Student: The target is a bacterial GDP-mannose pyrophosphatase: MAQGDYGTLVPPWRVGPTREIAKTRMFTLNEHRCESPATGRAGDFVFLDTADWCNVAALTPDGHVVMIEQFRHGLGEVTLELPGGIVDPGETPAAACERELLEETGYAGARVEMIGVVSANPAMQNNRVHTGLVRNAVLKGSQHLDGSEEIAVRLVKLTEVPALVARGVIHHSLVVAAFYHLALRGWAHHVS

The starting antibody Fv, numbered sequentially along each chain, is: VH: QVQLQQSGPELVRPGASVKISCKASGYTFTRKAMNWVKQRPGQGLEWIGWIYPGSGDTKYNEKFKGKATLTVDKSSSTAFMQLSSLTSEDSAVYFCATLPSLSEYYWGQGTTVTVSS VL: DIVMTQAAFSNPVTLGTSASISCRSSKSLFQSFGIRKLYWYLQRPGQSPQLLIYRLSLRGSGVPDRFSGSGSGTDFALRISRVEAEDVGVYYCGQADDESATFGTGTKLELK

Backbone model:
Amino acid sequence: MAQGDYGTLVPPWRVGPTREIAKTRMFTLNEHRCESPATGRAGDFVFLDTADWCNVAALTPDGHVVMIEQFRHGLGEVTLELPGGIVDPGETPAAACERELLEETGYAGARVEMIGVVSANPAMQNNRVHTGLVRNAVLKGSQHLDGSEEIAVRLVKLTEVPALVARGVIHHSLVVAAFYHLALRGWAHHVS
Amino acid sequence: QVQLQQSGPELVRPGASVKISCKASGYTFTRKAMNWVKQRPGQGLEWIGWIYPGSGDTKYNEKFKGKATLTVDKSSSTAFMQLSSLTSEDSAVYFCATLPSLSEYYWGQGTTVTVSS
Amino acid sequence: DIVMTQAAFSNPVTLGTSASISCRSSKSLFQSFGIRKLYWYLQRPGQSPQLLIYRLSLRGSGVPDRFSGSGSGTDFALRISRVEAEDVGVYYCGQADDESATFGTGTKLELK
Repeated sequence: MAQGDYGTLVPPWRVGPTREIAKTRMFTLNEHRCESPATGRAGDFVFLDTADWCNVAALTPDGHVVMIEQFRHGLGEVTLELPGGIVDPGETPAAACERELLEETGYAGARVEMIGVVSANPAMQNNRVHTGLVRNAVLKGSQHLDGSEEIAVRLVKLTEVPALVARGVIHHSLVVAAFYHLALRGWAHHVS
Repeated sequence: QVQLQQSGPELVRPGASVKISCKASGYTFTRKAMNWVKQRPGQGLEWIGWIYPGSGDTKYNEKFKGKATLTVDKSSSTAFMQLSSLTSEDSAVYFCATLPSLSEYYWGQGTTVTVSS
Repeated sequence: DIVMTQAAFSNPVTLGTSASISCRSSKSLFQSFGIRKLYWYLQRPGQSPQLLIYRLSLRGSGVPDRFSGSGSGTDFALRISRVEAEDVGVYYCGQADDESATFGTGTKLELK
């Protein structure tokens, strides 16, 4: 569904030339010149240029969502998340969802339905996060993890997810956003 | 090196069909969408559609539904576009293109199709 | 449908001076569902298009820093500082989301 003509009350700043500050394997750190149309003030603003990401809610026939546990080095904690990862350049978000689900969990199901897109962190990053839904997910094989990935699969009853979010057990912002997209489709609260 | 090598020029009659090819090398063919673009003489670029070789998924510009059909042969890393019911409006150069990284976009050399009675 | 509009010709420029090429979209590219990205391409005579700018203002790999992109909302520009003879050609803006793409009508850069 397009949000088309919602409009803005804040005039967008004019985005000008970009300068690369640093490059890593995962992203480039950049600075771009922006000018306010309201005041004429200009400034240099830092941002990360990175590929889009995806996550996927895979639902088993018996009412569970396929989740994972992973240590997140940035936070220094193990987090309860949805399977997902980078949408490789040139790869479709749907393909990335199915690939990451299979690689990280060994699960596969019905053809993925793309259900939402959010900004990862619009203050500092220019990438989007695409959420897919896979119905009738079943274990099809073993995990195929990269050498540095340590991921445990955890099946969570879909009906328990709202409480896990409310209690802060599920606290990864992009995972919460993915479950909100699921809820908008009306089934997170109606599975019995 | 990424390379997209397209088939040679085609001279065809109105009402016929033509199938042009785009052979890819230098990247994982099944992991990148292949786009097709039309350019008539003296005119701009029109996006026709894409095919994702790994799944066979396609998306078409509505203008080209029924005109263009996109397929792939994974074993030869080759994408194909078939144009049907040719008219003089289909005389153009056709490009394949793919995006192997955020900052790189590779185009084939183009295939000229001339529809002449 | 997003329509991308460009003037057919730029103002003619002298070698070594700057040029600016404008592109206008029929709807804002920053607020559309499906998040649309803005690109610039150069097509030199007899050649395939070449990526210059992606994501509004980031230069493609190997593109000289005399090319820069800018804009907001519906108004976008490509600036070429120190125009060289090899910069002659047709410049296309383009927008894309994950499912579709649209090119601008093209602007021919001419030298005096």

Where do they meet?

Tutor: VH covers the target's D88–T92 loop and nearby A95, R99 and R111. VL lies along target strand residues V15–T18 and the acidic stretch D49–D52. All structures and binding effects here are computed, not measured. Each step is compared with the template, the best design so far.

Student: What does VH S55→Y do?

Tutor: Predicted affinity falls sharply. This CDR-H2 serine only grazes target R111. Tyrosine reaches target A95, E98 and R111, hydrogen-bonding to E98, but the backbone hydrogen bond between VH L99 and target G90 disappears. The ring may gain its contacts by unseating VH.

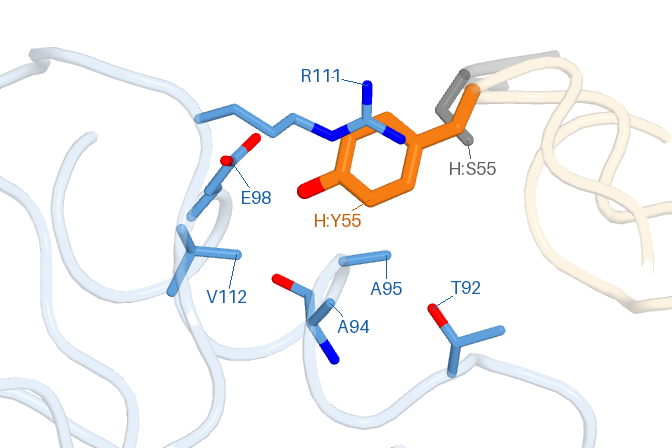
VH S55→Y near target A95, E98 and R111, with the old side chain gray, the new orange and target residues blue. Throughout, dashed lines are the polar contacts of just the one model drawn; some don't hold up in repeat predictions, and the text doesn't count them.

Student: And VH S55→T?

Tutor: It scores level with the template. Threonine makes no lasting target contact, so the brush with R111 seems dispensable, and a small side chain appears easier to accommodate than a ring.

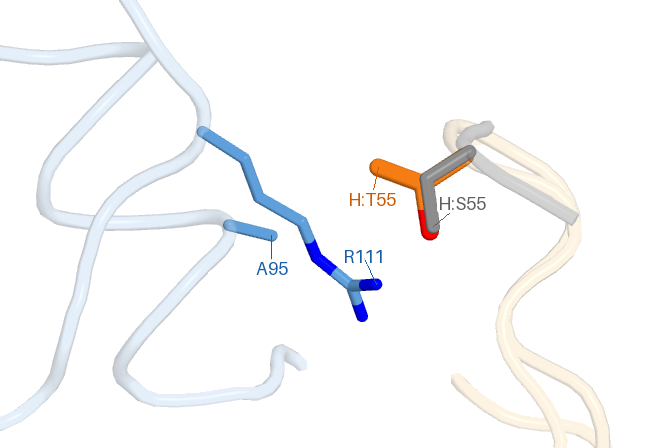
VH S55→T with target A95 and R111.

Student: What about VL R59→D?

Tutor: Predicted affinity holds steady. The CDR-L2 arginine merely skims target T18 and aspartate stays clear, so the charge here probably matters little.

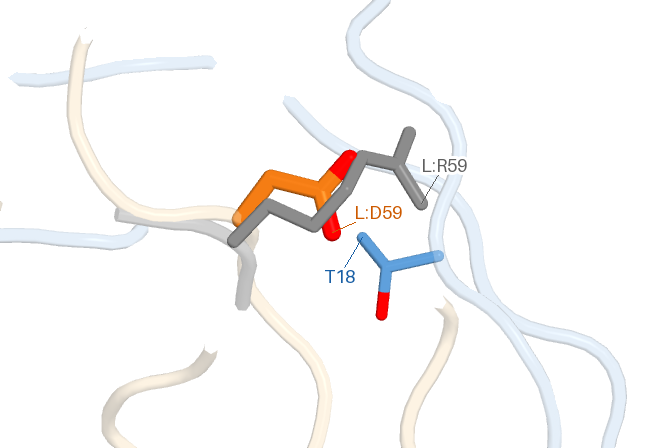
VL R59→D with target T18.

Student: How does VL Y54→N fare?

Tutor: The modelled interface deteriorates badly, leaving no reliable binding arrangement. This framework tyrosine both rests against target D49 and hydrogen-bonds to it. Asparagine can donate hydrogen bonds too, but presumably lacks the reach and broad surface.

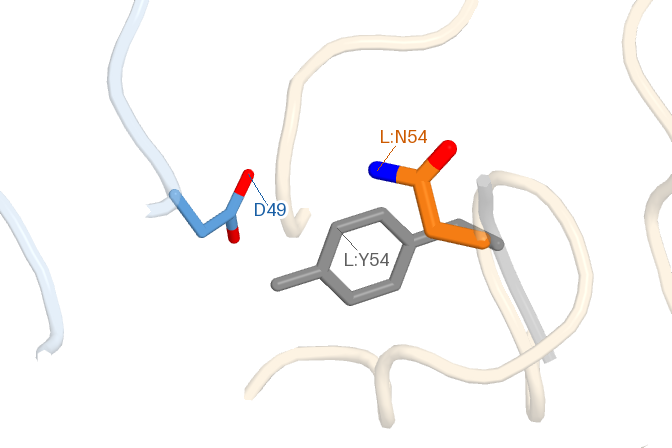
VL Y54→N with target D49.

Student: What follows from VH S101→N?

Tutor: It scores below the template. The CDR-H3 serine hardly meets target P89, whereas asparagine presses against it and hydrogen-bonds to the G90 backbone. VL S32 also gains a bond to target D5. However, VH L99 loses its backbone bond to G90, and VH L102 leaves P89. The new contacts seem to displace more useful ones.

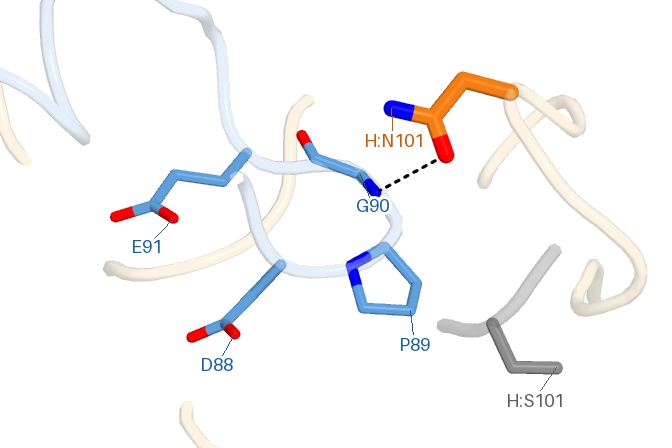
VH S101→N with target D88–E91, the old binder overlaid on the new pose.

Student: And VL Q31→S?

Tutor: The prediction is essentially unchanged. Glutamine in CDR-L1 lies against target T8, while serine only brushes D5. The T8 contact apparently contributes little.

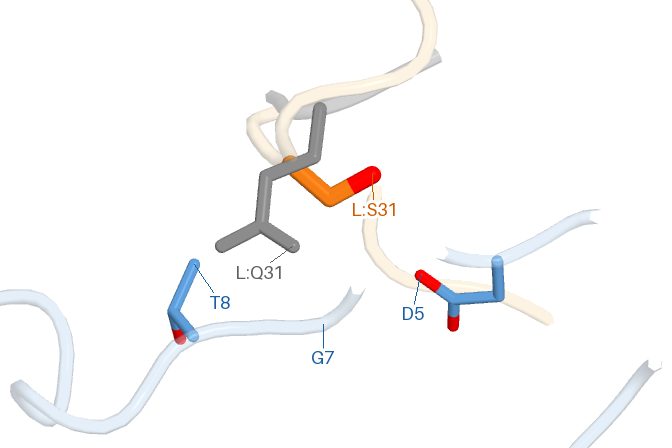
VL Q31→S with target D5, G7 and T8.

Student: What happens with VL R55→P?

Tutor: Predicted affinity falls steeply, and the model cannot place the binder with confidence. This CDR-L2 arginine forms salt bridges with target D49 and D52, and hydrogen-bonds to N126 and the T50 backbone. Proline offers neither charge nor donors, and may distort the loop as well.

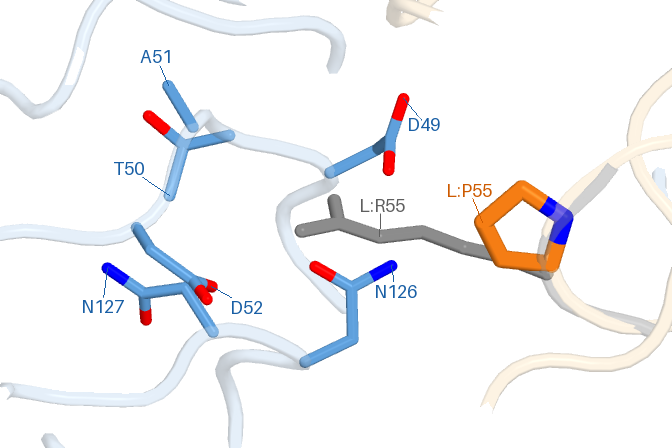
VL R55→P with target D49–D52 and N126, the variant overlaid on the earlier design's pose.

Student: How about VH K32→E?

Tutor: It scores far below the template, with no trustworthy pose. The CDR-H1 lysine lies over target P89 and G90 and hydrogen-bonds to the P89 backbone. Glutamate's side chain cannot donate such a bond, and target D88 and E91 probably repel it.

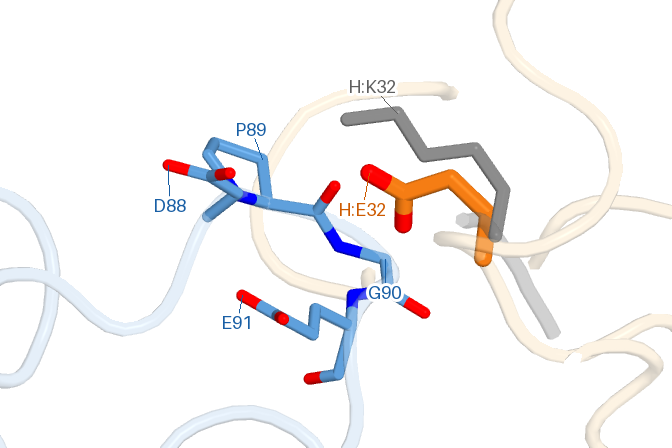
VH K32→E with target D88–E91, the variant overlaid on the earlier design's pose.

Student: What does VL L58→Y give?

Tutor: A large fall in predicted affinity, and the docking becomes uncertain. This CDR-L2 leucine nestles against target T18, F47 and D49. Tyrosine's rigid ring and hydroxyl may need more room than that spot allows.

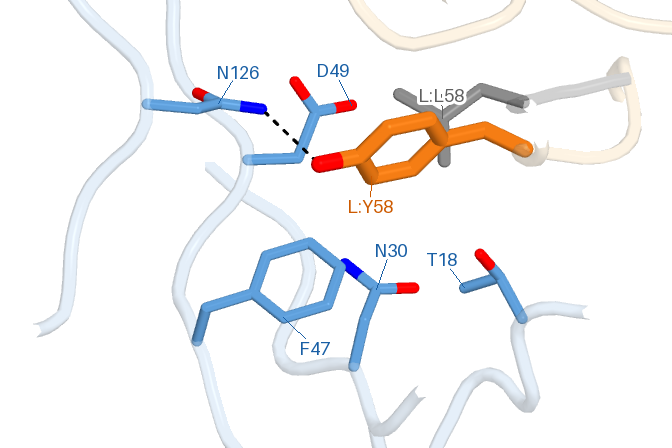
VL L58→Y with target T18, N30, F47 and D49.

Student: And VL F33→G?

Tutor: The modelled interface improves, and this becomes the template. The CDR-L1 phenylalanine has only a glancing contact with target M1, and glycine an equally faint one with R128. Those contacts don't explain the gain, though glycine might let the loop settle differently.

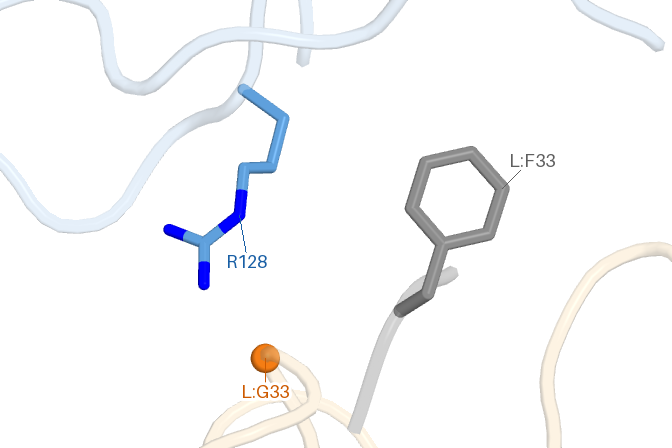
VL F33→G with target R128, the old binder overlaid on the new pose.

Student: What comes of VL R36→E?

Tutor: Predicted affinity falls a long way. In the new template, this CDR-L1 arginine forms a salt bridge with target D52 and leans on R128 despite their like charges. Glutamate keeps neither contact, and the binder shifts. VH R31 loses its salt bridge to target E91 and VH K32 its bond to P89, while VH A33 gains a backbone bond to P89. Attraction to D52 seems to matter more than repulsion from R128.

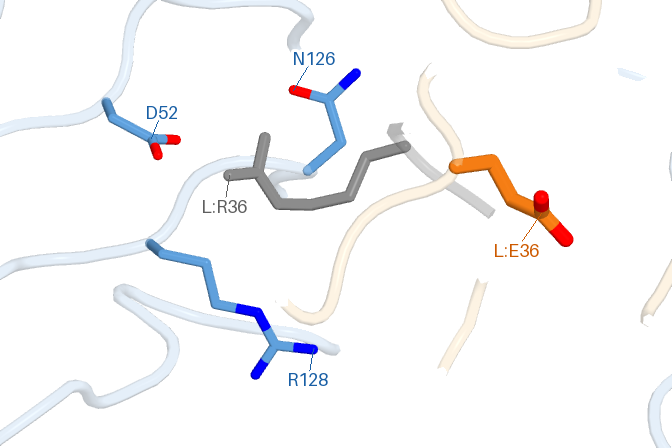
VL R36→E with target D52, N126 and R128.

Student: How does VL R55→S compare?

Tutor: It scores below the template. Arginine's salt bridges and hydrogen bonds give way to a faint touch on target D49, and VH R31, K32 and A33 rearrange as in the previous step. Both replacements at this position suggest that the long, positive side chain anchors VL. Proline's heavier penalty may reflect added backbone strain, although the templates differ.

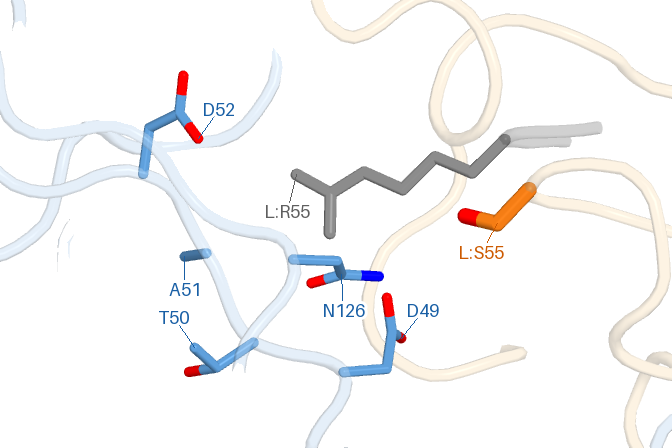
VL R55→S with target D49–D52 and N126.

Student: What about VH A33→I?

Tutor: Predicted affinity rises, so the swap joins VL G33 in the template. Alanine in CDR-H1 makes a backbone-to-backbone hydrogen bond with target G90. Isoleucine preserves it and also fits against G90. Glycine leaves its backbone exposed, and covering that with a nonpolar side chain plausibly tightens the fit.

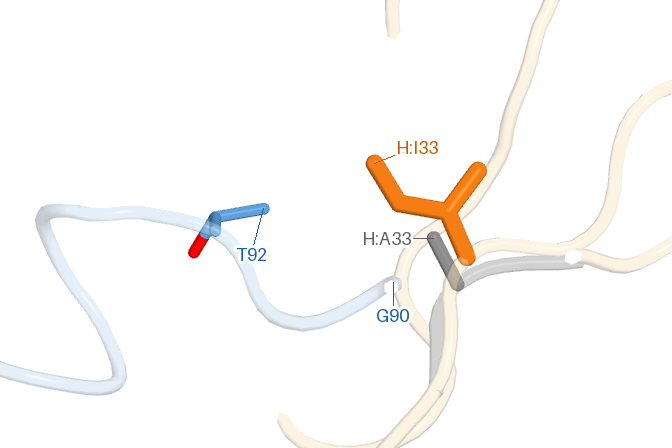
VH A33→I with target G90 and T92.

Student: And VL L58→F?

Tutor: The modelled interface deteriorates. Phenylalanine meets target T18, F47 and D49 just as leucine does, and VL S57 and S68 gain contact with target P17. But VH L102 leaves target T50 and A51, and VH R31 leaves R99. As with tyrosine, the ring seems too bulky, here perhaps tilting the Fv.

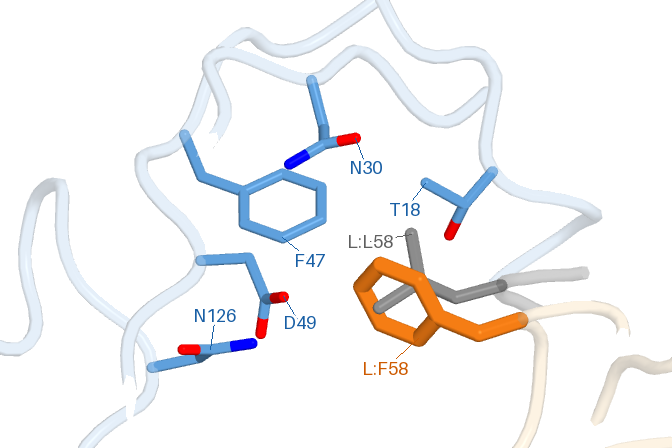
VL L58→F with target T18, N30, F47 and D49.

Student: What does VH L99→Q change?

Tutor: It scores about the same, and the template stays. By now this CDR-H3 leucine only skirts target P89 and G90, as does glutamine. VL F30 loses contact with target P12, at no evident cost.

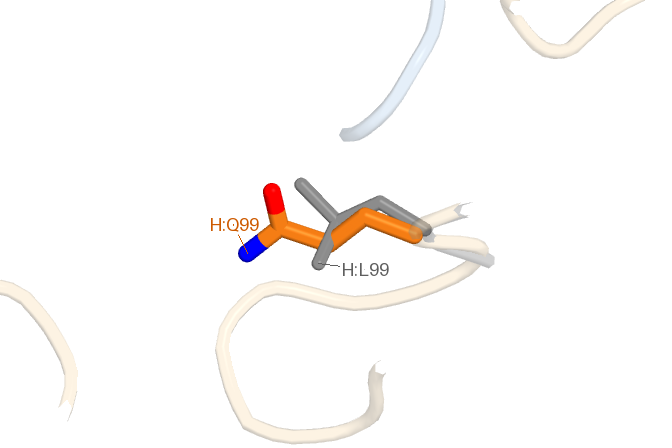
VH L99→Q, with no target residue close enough to be drawn.

Student: Which design is best overall?

Tutor: The one carrying VL F33→G / VH A33→I, which scores above the start and has a confidently modelled interface: VH: QVQLQQSGPELVRPGASVKISCKASGYTFTRKIMNWVKQRPGQGLEWIGWIYPGSGDTKYNEKFKGKATLTVDKSSSTAFMQLSSLTSEDSAVYFCATLPSLSEYYWGQGTTVTVSS VL: DIVMTQAAFSNPVTLGTSASISCRSSKSLFQSGGIRKLYWYLQRPGQSPQLLIYRLSLRGSGVPDRFSGSGSGTDFALRISRVEAEDVGVYYCGQADDESATFGTGTKLELK

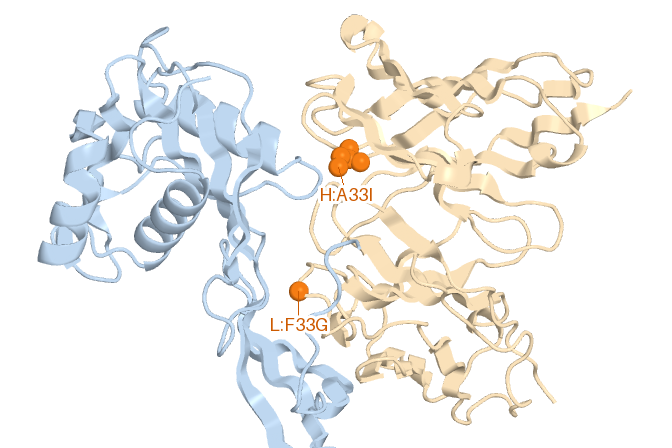
The final complex, target pale blue and binder pale orange, with side chains that differ from the start as orange spheres.

Student: So what does this target want from a binder?

Tutor: The predictions favor positive side chains and hydrogen-bond donors facing its acidic patches. Around target D49 and D52, that means arginine at VL 55, tyrosine at VL 54 and leucine at VL 58. Arginine is also preferred to glutamate at VL 36, although its salt bridge is not among the final model's contacts.

At the target's D88–T92 loop, they favor lysine at VH 32 and isoleucine at VH 33, with its backbone bonded to G90. VH R31, W50, Y52, D57 and L102 complete the modelled VH contact, but no swap tests them.

Glycine is preferred to phenylalanine at VL 33, while VL 31, VL 59 and VH 99 tolerate the swaps tried. The predictions argue against acids at VH 32 or VL 36, shorter residues at VL 54 or 55, rings at VL 58 or VH 55, and asparagine at VH 101, where new contacts come at the expense of existing ones.